Student: Which surface of the target does this binder cover?

Tutor: It covers helices, loops and strands of an archaeal protein containing a TrmB transcription regulator N-terminal domain. Every structure and outcome here is computed, not measured.

Student: The target sequence is: MDFLDLEDKEDLEIIFEVFDLNSLQREIFRELEENKLTVQEIADRVDRNRSTAQRALQEMIDKDILMREGKTDKTVYYIYTTLPVSELKEVTLEAIDSWHREVKNKLD

The starting design, an 80-residue minibinder, is: MELSLEEYIRRLRRLVDELERAVEEQKETGNEEALFAAFGEVQEFLDEYVYEDTEDNPEIQELDDRLNEYEKYVIALADQ

Predicted complex (target, then binder):
């Protein structure tokens, strides 16, 4: 089964598969690894429309792989960041453990 | 999505038009509070109504382009 072949996969590729990120969302994540960016900055970096980037970001927030910070001094706009990779590894391992328990219960 | 595409565009256009007017007012009078409030309303709308796949819609592309220009202005002003 090829989904179980981890020999050549990077840590992030495993995380992306468990979080079910599409190619755009994987590109967004990589841009945010070392940067805090607005929606417009993200859209520019990935060469997509603002609304397309916004949708991808909202899905990633809903999946708990990103977070955002509101700037409130004079106005509200959002800066996006990733969760720490160490935290994402922990969540990924817990998800796999949970899936294993579910499969075991179903196949008994 | 909770809104039809037509309703989404109509509301977004109204908000971007109001933002444009607030930008012009700020340039003439210095009124930053109205400008920042108008920008906040756009952000709340985009947060609440996430519309799927708009890449090939020319009206949305036009509105996104206008919004991006005004956003750059607002952020530059807020960061002063």
């Amino acid at each position: 089964m090829d989904f179980l072949d981890l020999e050549d996969k990077e840590d992030l590729e495993i995380i992306f598969e468990v979080f079910d990120l599409n190619s755009l969302q994987r590109e967004i994540f990589r841009e945010l690894e070392e940067n805090k960016l607005t929606v417009q900055e993200i859209a520019d970096r990935v060469d997509r429309n603002r609304s397309t980037a916004q949708r991808a970001l909202q899905e990633m927030i809903d999946k708990d792989i990103l977070m955002r910070e509101g700037k409130t001094d004079k106005t509200v706009y959002y800066i996006y960041t990733t969760l720490p990779v160490s935290e994402l590894k922990e969540v990924t391992l817990e998800a796999i453990d949970s899936w294993h328990r579910e499969v075991k219960n179903k196949l008994d | 999505m909770e809104l039809s595409l037509e309703e989404y565009i109509r509301r977004l256009r109204r908000l971007v038009d109001e933002l444009e007017r607030a930008v012009e007012e700020q340039k003439e009078t210095g009124n930053e509070e109205a400008l920042f409030a108008a920008f906040g309303e756009v952000q709340e709308f985009l947060d609440e109504y996430v519309y799927e796949d708009t890449e090939d819609n020319p009206e949305i592309q036009e509105l996104d382009d206008r919004l991006n220009e005004y956003e750059k202005y607002v952020i530059a002003l807020a960061d002063q």

Each round mutates the template, the best design so far. What do V50T and L67W do?

Tutor: The calculation has no real preference, so the template stays. In the binder's loop, Thr50 touches target Gln54, where valine lay against target Arg55 and Gln58. On helix 3, Trp67 meets target Arg50 as leucine did, while binder Asp64 and Asn68 lose hydrogen bonds.

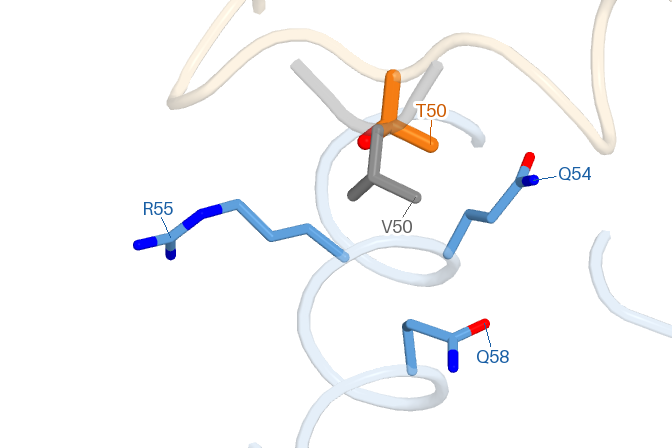
V50T beside target Gln54, Arg55 and Gln58, with the old side chain gray, the new one orange and target residues blue. Dashes in these pictures mark polar contacts in a single prediction; some don't hold up in repeat predictions, and the text doesn't count them.

Student: What about D64Q and Q80Y?

Tutor: Predicted binding is about the same. On helix 3, binder Asp64 rests against target Arg50 and hydrogen-bonds to target Ser51, whereas glutamine only grazes them. New contacts with target Gln54 may compensate. Binder position 80 hardly reaches the target either way.

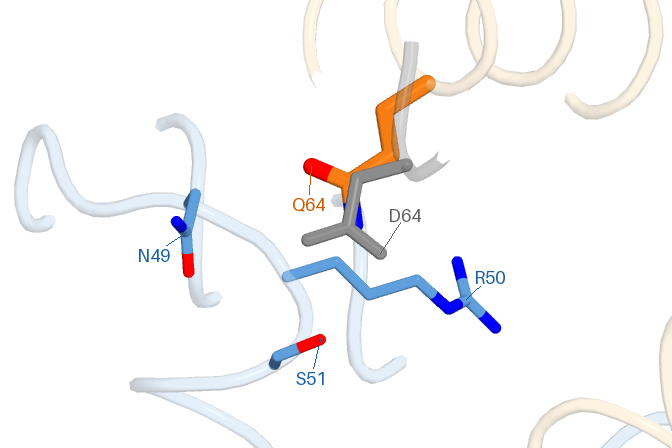
D64Q near target Asn49, Arg50 and Ser51.

Student: And V16I, E25R, D53N and D64N together?

Tutor: They also come out level. Binder positions 16 and 25, on helix 1, make no lasting target contact, and loop position 53 loses only a faint one. Binder Asn64 stays against target Arg50 without bonding to target Ser51, so those bonds seem dispensable here.

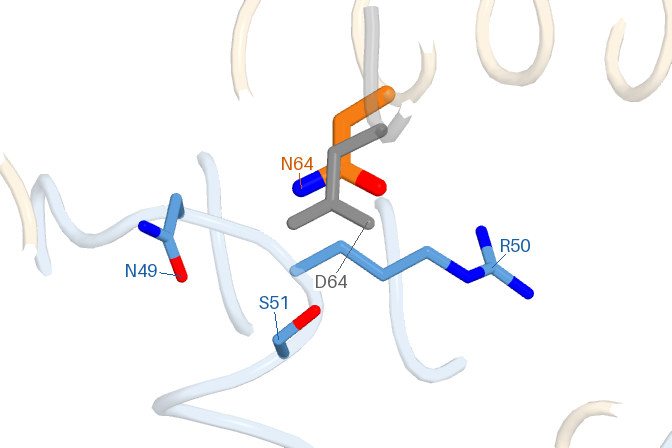
D64N near target Asn49, Arg50 and Ser51.

Student: How do E55L and A78G fare?

Tutor: The pair is disfavored by the calculation. In the binder's loop, Glu55 hydrogen-bonds to target Thr52 and the backbone of target Asn49, which leucine's side chain cannot do. Glycine might also loosen helix 3. The variant cannot be placed reliably, so both explanations are inferences.

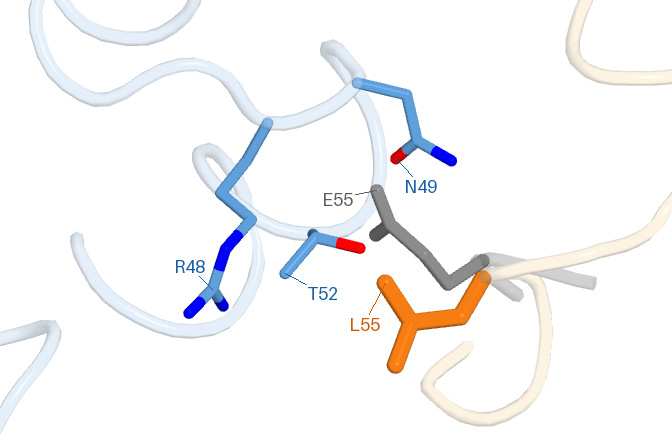
E55L with target Arg48, Asn49 and Thr52.

Student: What happens with D53E and L67F?

Tutor: Little changes in predicted binding. Binder Glu53 has no stable partner, where aspartate brushed target Arg55. Binder Phe67 keeps leucine's contact with target Arg50, so a ring offers no evident advantage.

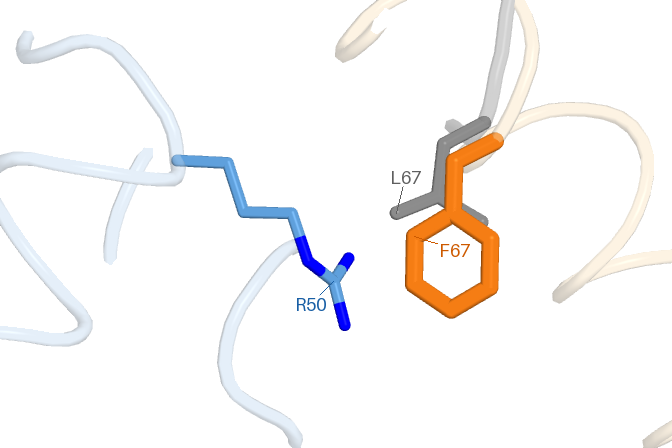
L67F beside target Arg50.

Student: And D47I with T54S?

Tutor: It is a tie, and the starting design remains the template. On helix 2, binder Ile47 trades aspartate's salt bridge to target Arg68 for packing against that arginine and target Tyr78. In the loop, binder Ser54 lacks threonine's hydrogen bond to target Ser51. A gain and a loss could be cancelling.

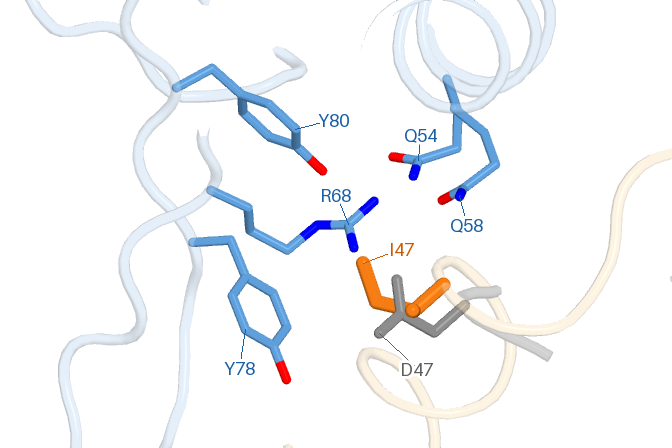
D47I with target Arg68, Tyr78 and neighboring residues.

Student: What if D47I comes with E71A?

Tutor: That gives a far better predicted binder, which becomes the template. Binder Ile47 again lies against target Arg68 and Tyr78, whose hydrocarbon stem and ring plausibly suit a nonpolar partner. On helix 3, binder Ala71 touches target Gln40, giving up glutamate's salt bridge to target Arg50, which now hydrogen-bonds to binder Tyr8. Binder Gln43 also gains packing. Neither mutation can take the credit alone.

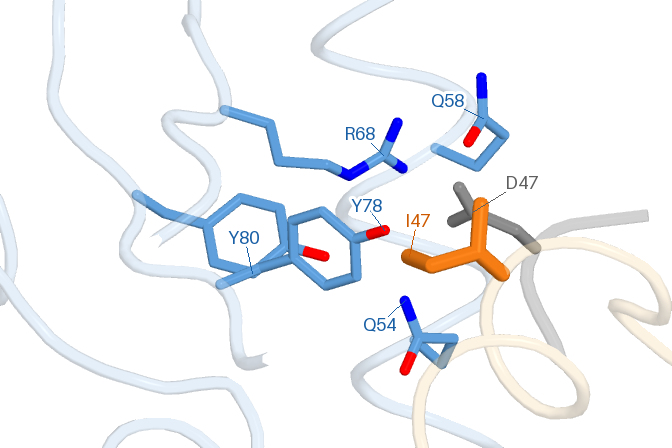
D47I amid target Gln54, Gln58, Arg68, Tyr78 and Tyr80.

Student: What comes of D64A and A71E?

Tutor: The result is a poorer predicted binder, so neither is kept. In this template, binder Asp64 forms a salt bridge with target Arg50 and hydrogen-bonds to target Ser51 and both residues' backbones. Alanine loses all of that. Binder Glu71 regains its salt bridge, while binder Tyr8 loses its bond. Losing Asp64 is a plausible cause, though it is not isolated.

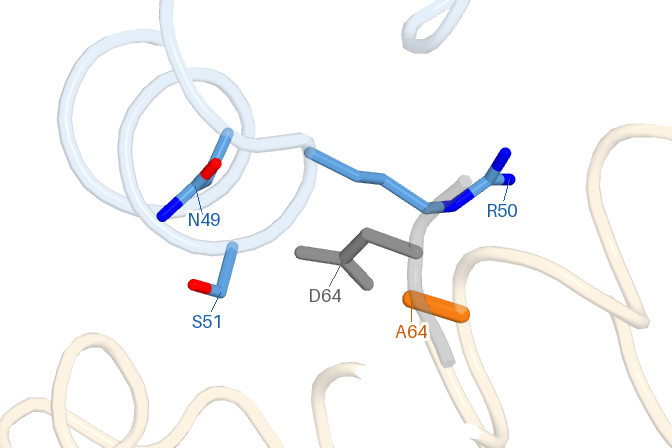
D64A near target Asn49, Arg50 and Ser51.

Student: How does L46T do alone?

Tutor: The calculation favors it, and it joins the template. Leucine and threonine at this helix 2 position both lean on target Arg50. Binder Asp64 and Leu67 gain packing, while binder Gln43 and Ala78 lose some. The smaller side chain may let the helices settle differently, but the contacts offer no clear explanation.

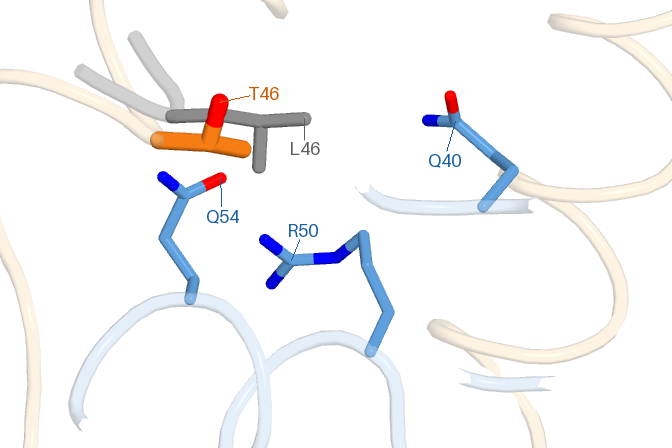
L46T with target Gln40, Arg50 and Gln54.

Student: What about the round combining G40E, V50Q, D65K and A71E?

Tutor: This is a better predicted binder, and all four carry forward. On helix 2, where glycine scarcely reached the target, binder Glu40 hydrogen-bonds to target Thr75 and the backbone of target Val76. Nearby, binder Gln43 and Glu44 settle against target Tyr78. Binder Gln50 adds target Gln58 to valine's contacts, binder Glu71 restores the salt bridge to target Arg50, and binder Lys65 has no steady partner. Their separate shares are unresolved in this round.

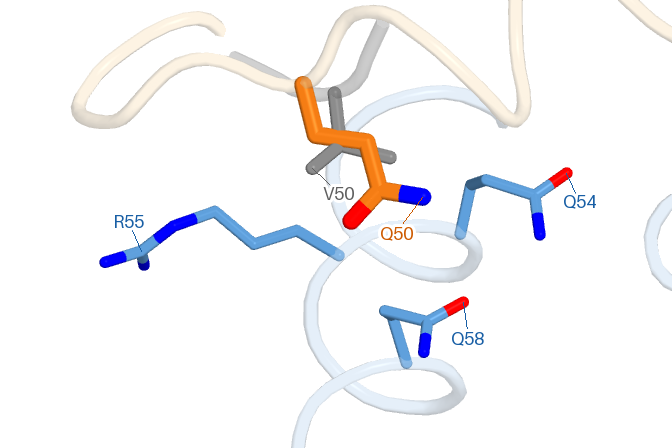
V50Q beside target Gln54, Arg55 and Gln58.

Student: And E71A by itself?

Tutor: It is disfavored by the calculation, so binder Glu71 stays. Alanine touches target Gln40, but target Arg50 loses both the salt bridge and its hydrogen bond with binder Asn68. The charge pairing appears useful in this template, so the earlier gain with D47I and E71A need not have come from alanine.

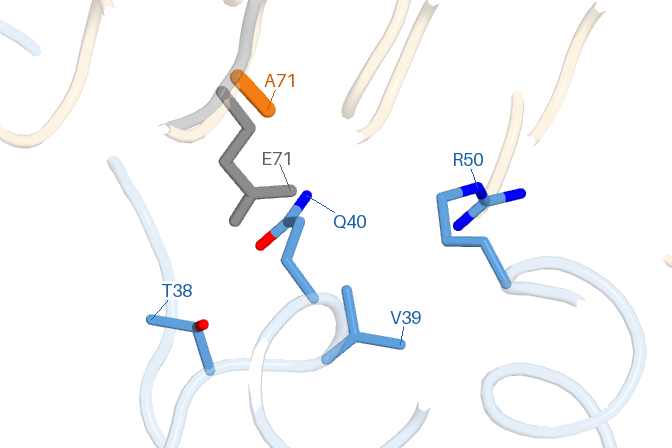
E71A with target Thr38, Val39, Gln40 and Arg50.

Student: What do L67Y and E71N give?

Tutor: They give a poorer predicted binder. Binder Tyr67 keeps leucine's contact with target Arg50, but neutral Asn71, like alanine, sits against target Gln40 with no salt bridge. That fits a preference for negative charge, although tyrosine may contribute.

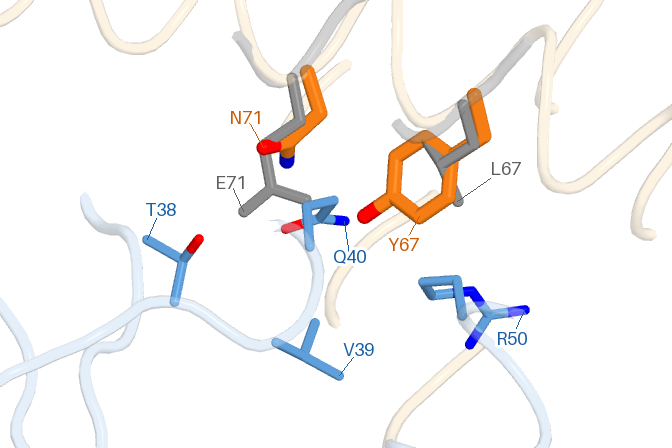
E71N and L67Y with target Thr38, Val39, Gln40 and Arg50.

Student: How about E44K and L67K?

Tutor: The calculation strongly disfavors them. In the template, binder Glu44 touches and hydrogen-bonds to target Tyr78, and binder Leu67 rests on target Arg50. Lysines could disrupt the first contact and bring repulsion to the second. That is conjecture, as no dependable arrangement of the complex emerges.

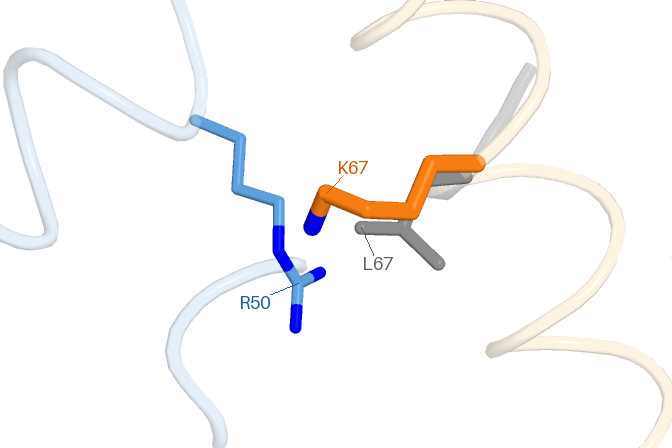
L67K beside target Arg50, with the variant overlaid on the template's pose.

Student: What does T54A do?

Tutor: Predicted binding holds roughly steady, and the template keeps threonine. Binder Ala54 loses hydrogen bonds to target Asn49 and Ser51. Its neighbor Glu55 trades contacts with target Asn49 for a salt bridge to target Arg48, perhaps offsetting the loss.

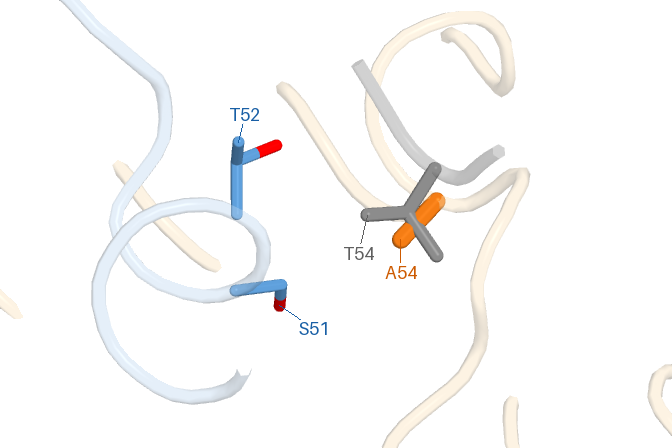
T54A near target Ser51 and Thr52.

Student: And F36D, E40Y, T46Q and V74Y?

Tutor: That set is disfavored by the calculation. Binder Asp36 loses phenylalanine's packing against target Lys74 and Thr75, and binder Tyr40 loses glutamate's hydrogen bonds to the same loop. Binder Gln46 gains a bond to target Arg50 and binder Tyr74 reaches target Val76, apparently without making up the difference.

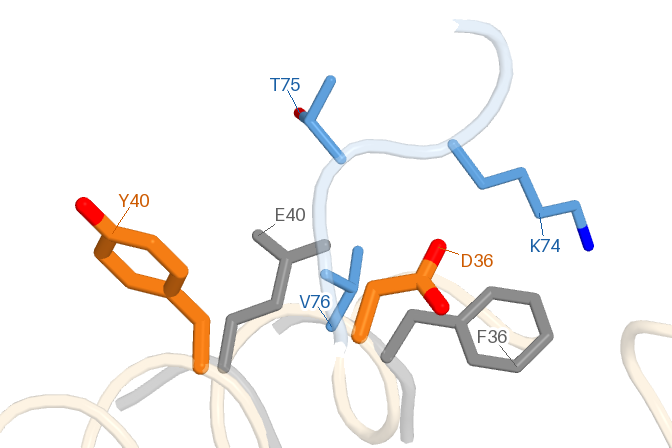
F36D and E40Y with target Lys74, Thr75 and Val76.

Student: What about Y51W?

Tutor: It is neither favored nor disfavored, and is not kept. Either ring at this binder loop position only skims target Arg55, so the larger one probably has little to grip.

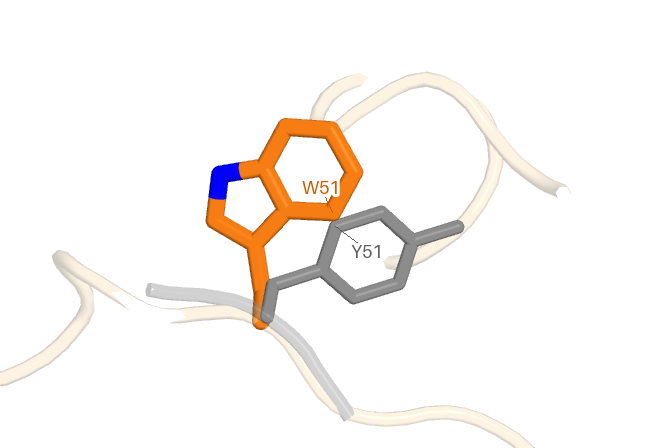
Y51W, with no target residue close enough to draw.

Student: Which design is best overall?

Tutor: The template carrying G40E, L46T, D47I, V50Q and D65K, with its original Glu71 restored. It is a far better predicted binder than the start, with a confidently modelled interface.

Its sequence is: MELSLEEYIRRLRRLVDELERAVEEQKETGNEEALFAAFEEVQEFTIEYQYEDTEDNPEIQELDKRLNEYEKYVIALADQ

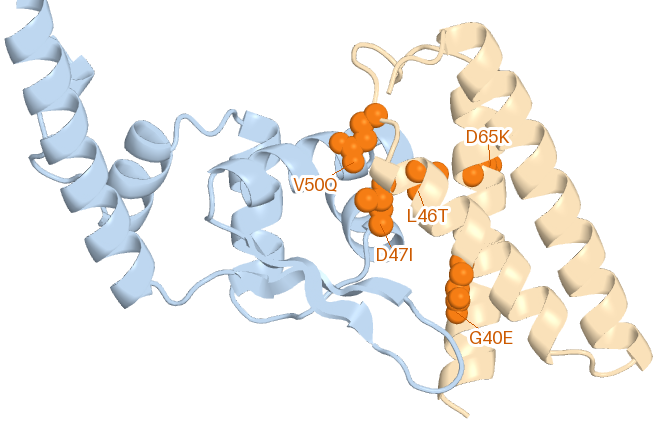
The final complex, with the target pale blue, the binder pale orange and side chains that differ from the start as orange spheres.

Student: So what does this target want from a binder?

Tutor: The predictions favor surrounding target Arg50 with acidic and polar groups from binder Glu71, Asp64 and Asn68, plus nonpolar contact from Leu67. Single mutations support binder Glu71 over alanine and the small, polar Thr46 over leucine.

The other preferences rest on combined mutations. Along the target's stretch from Lys74 to Tyr78, the predictions favor nonpolar side chains at binder positions 36 and 47 and hydrogen-bonding glutamates at 40 and 44. In the binder's loop, the favored design has Gln50 against the target helix and Glu55 bonding to target Asn49 and Thr52, while binder positions 51 and 54 tolerate the substitutions tried.

The predictions argue against removing the charge at binder position 71 in this design. Less certainly, they discourage lysines at 44 and 67, alanine at 64, leucine at 55 with glycine at 78, and aspartate at 36 with tyrosine at 40.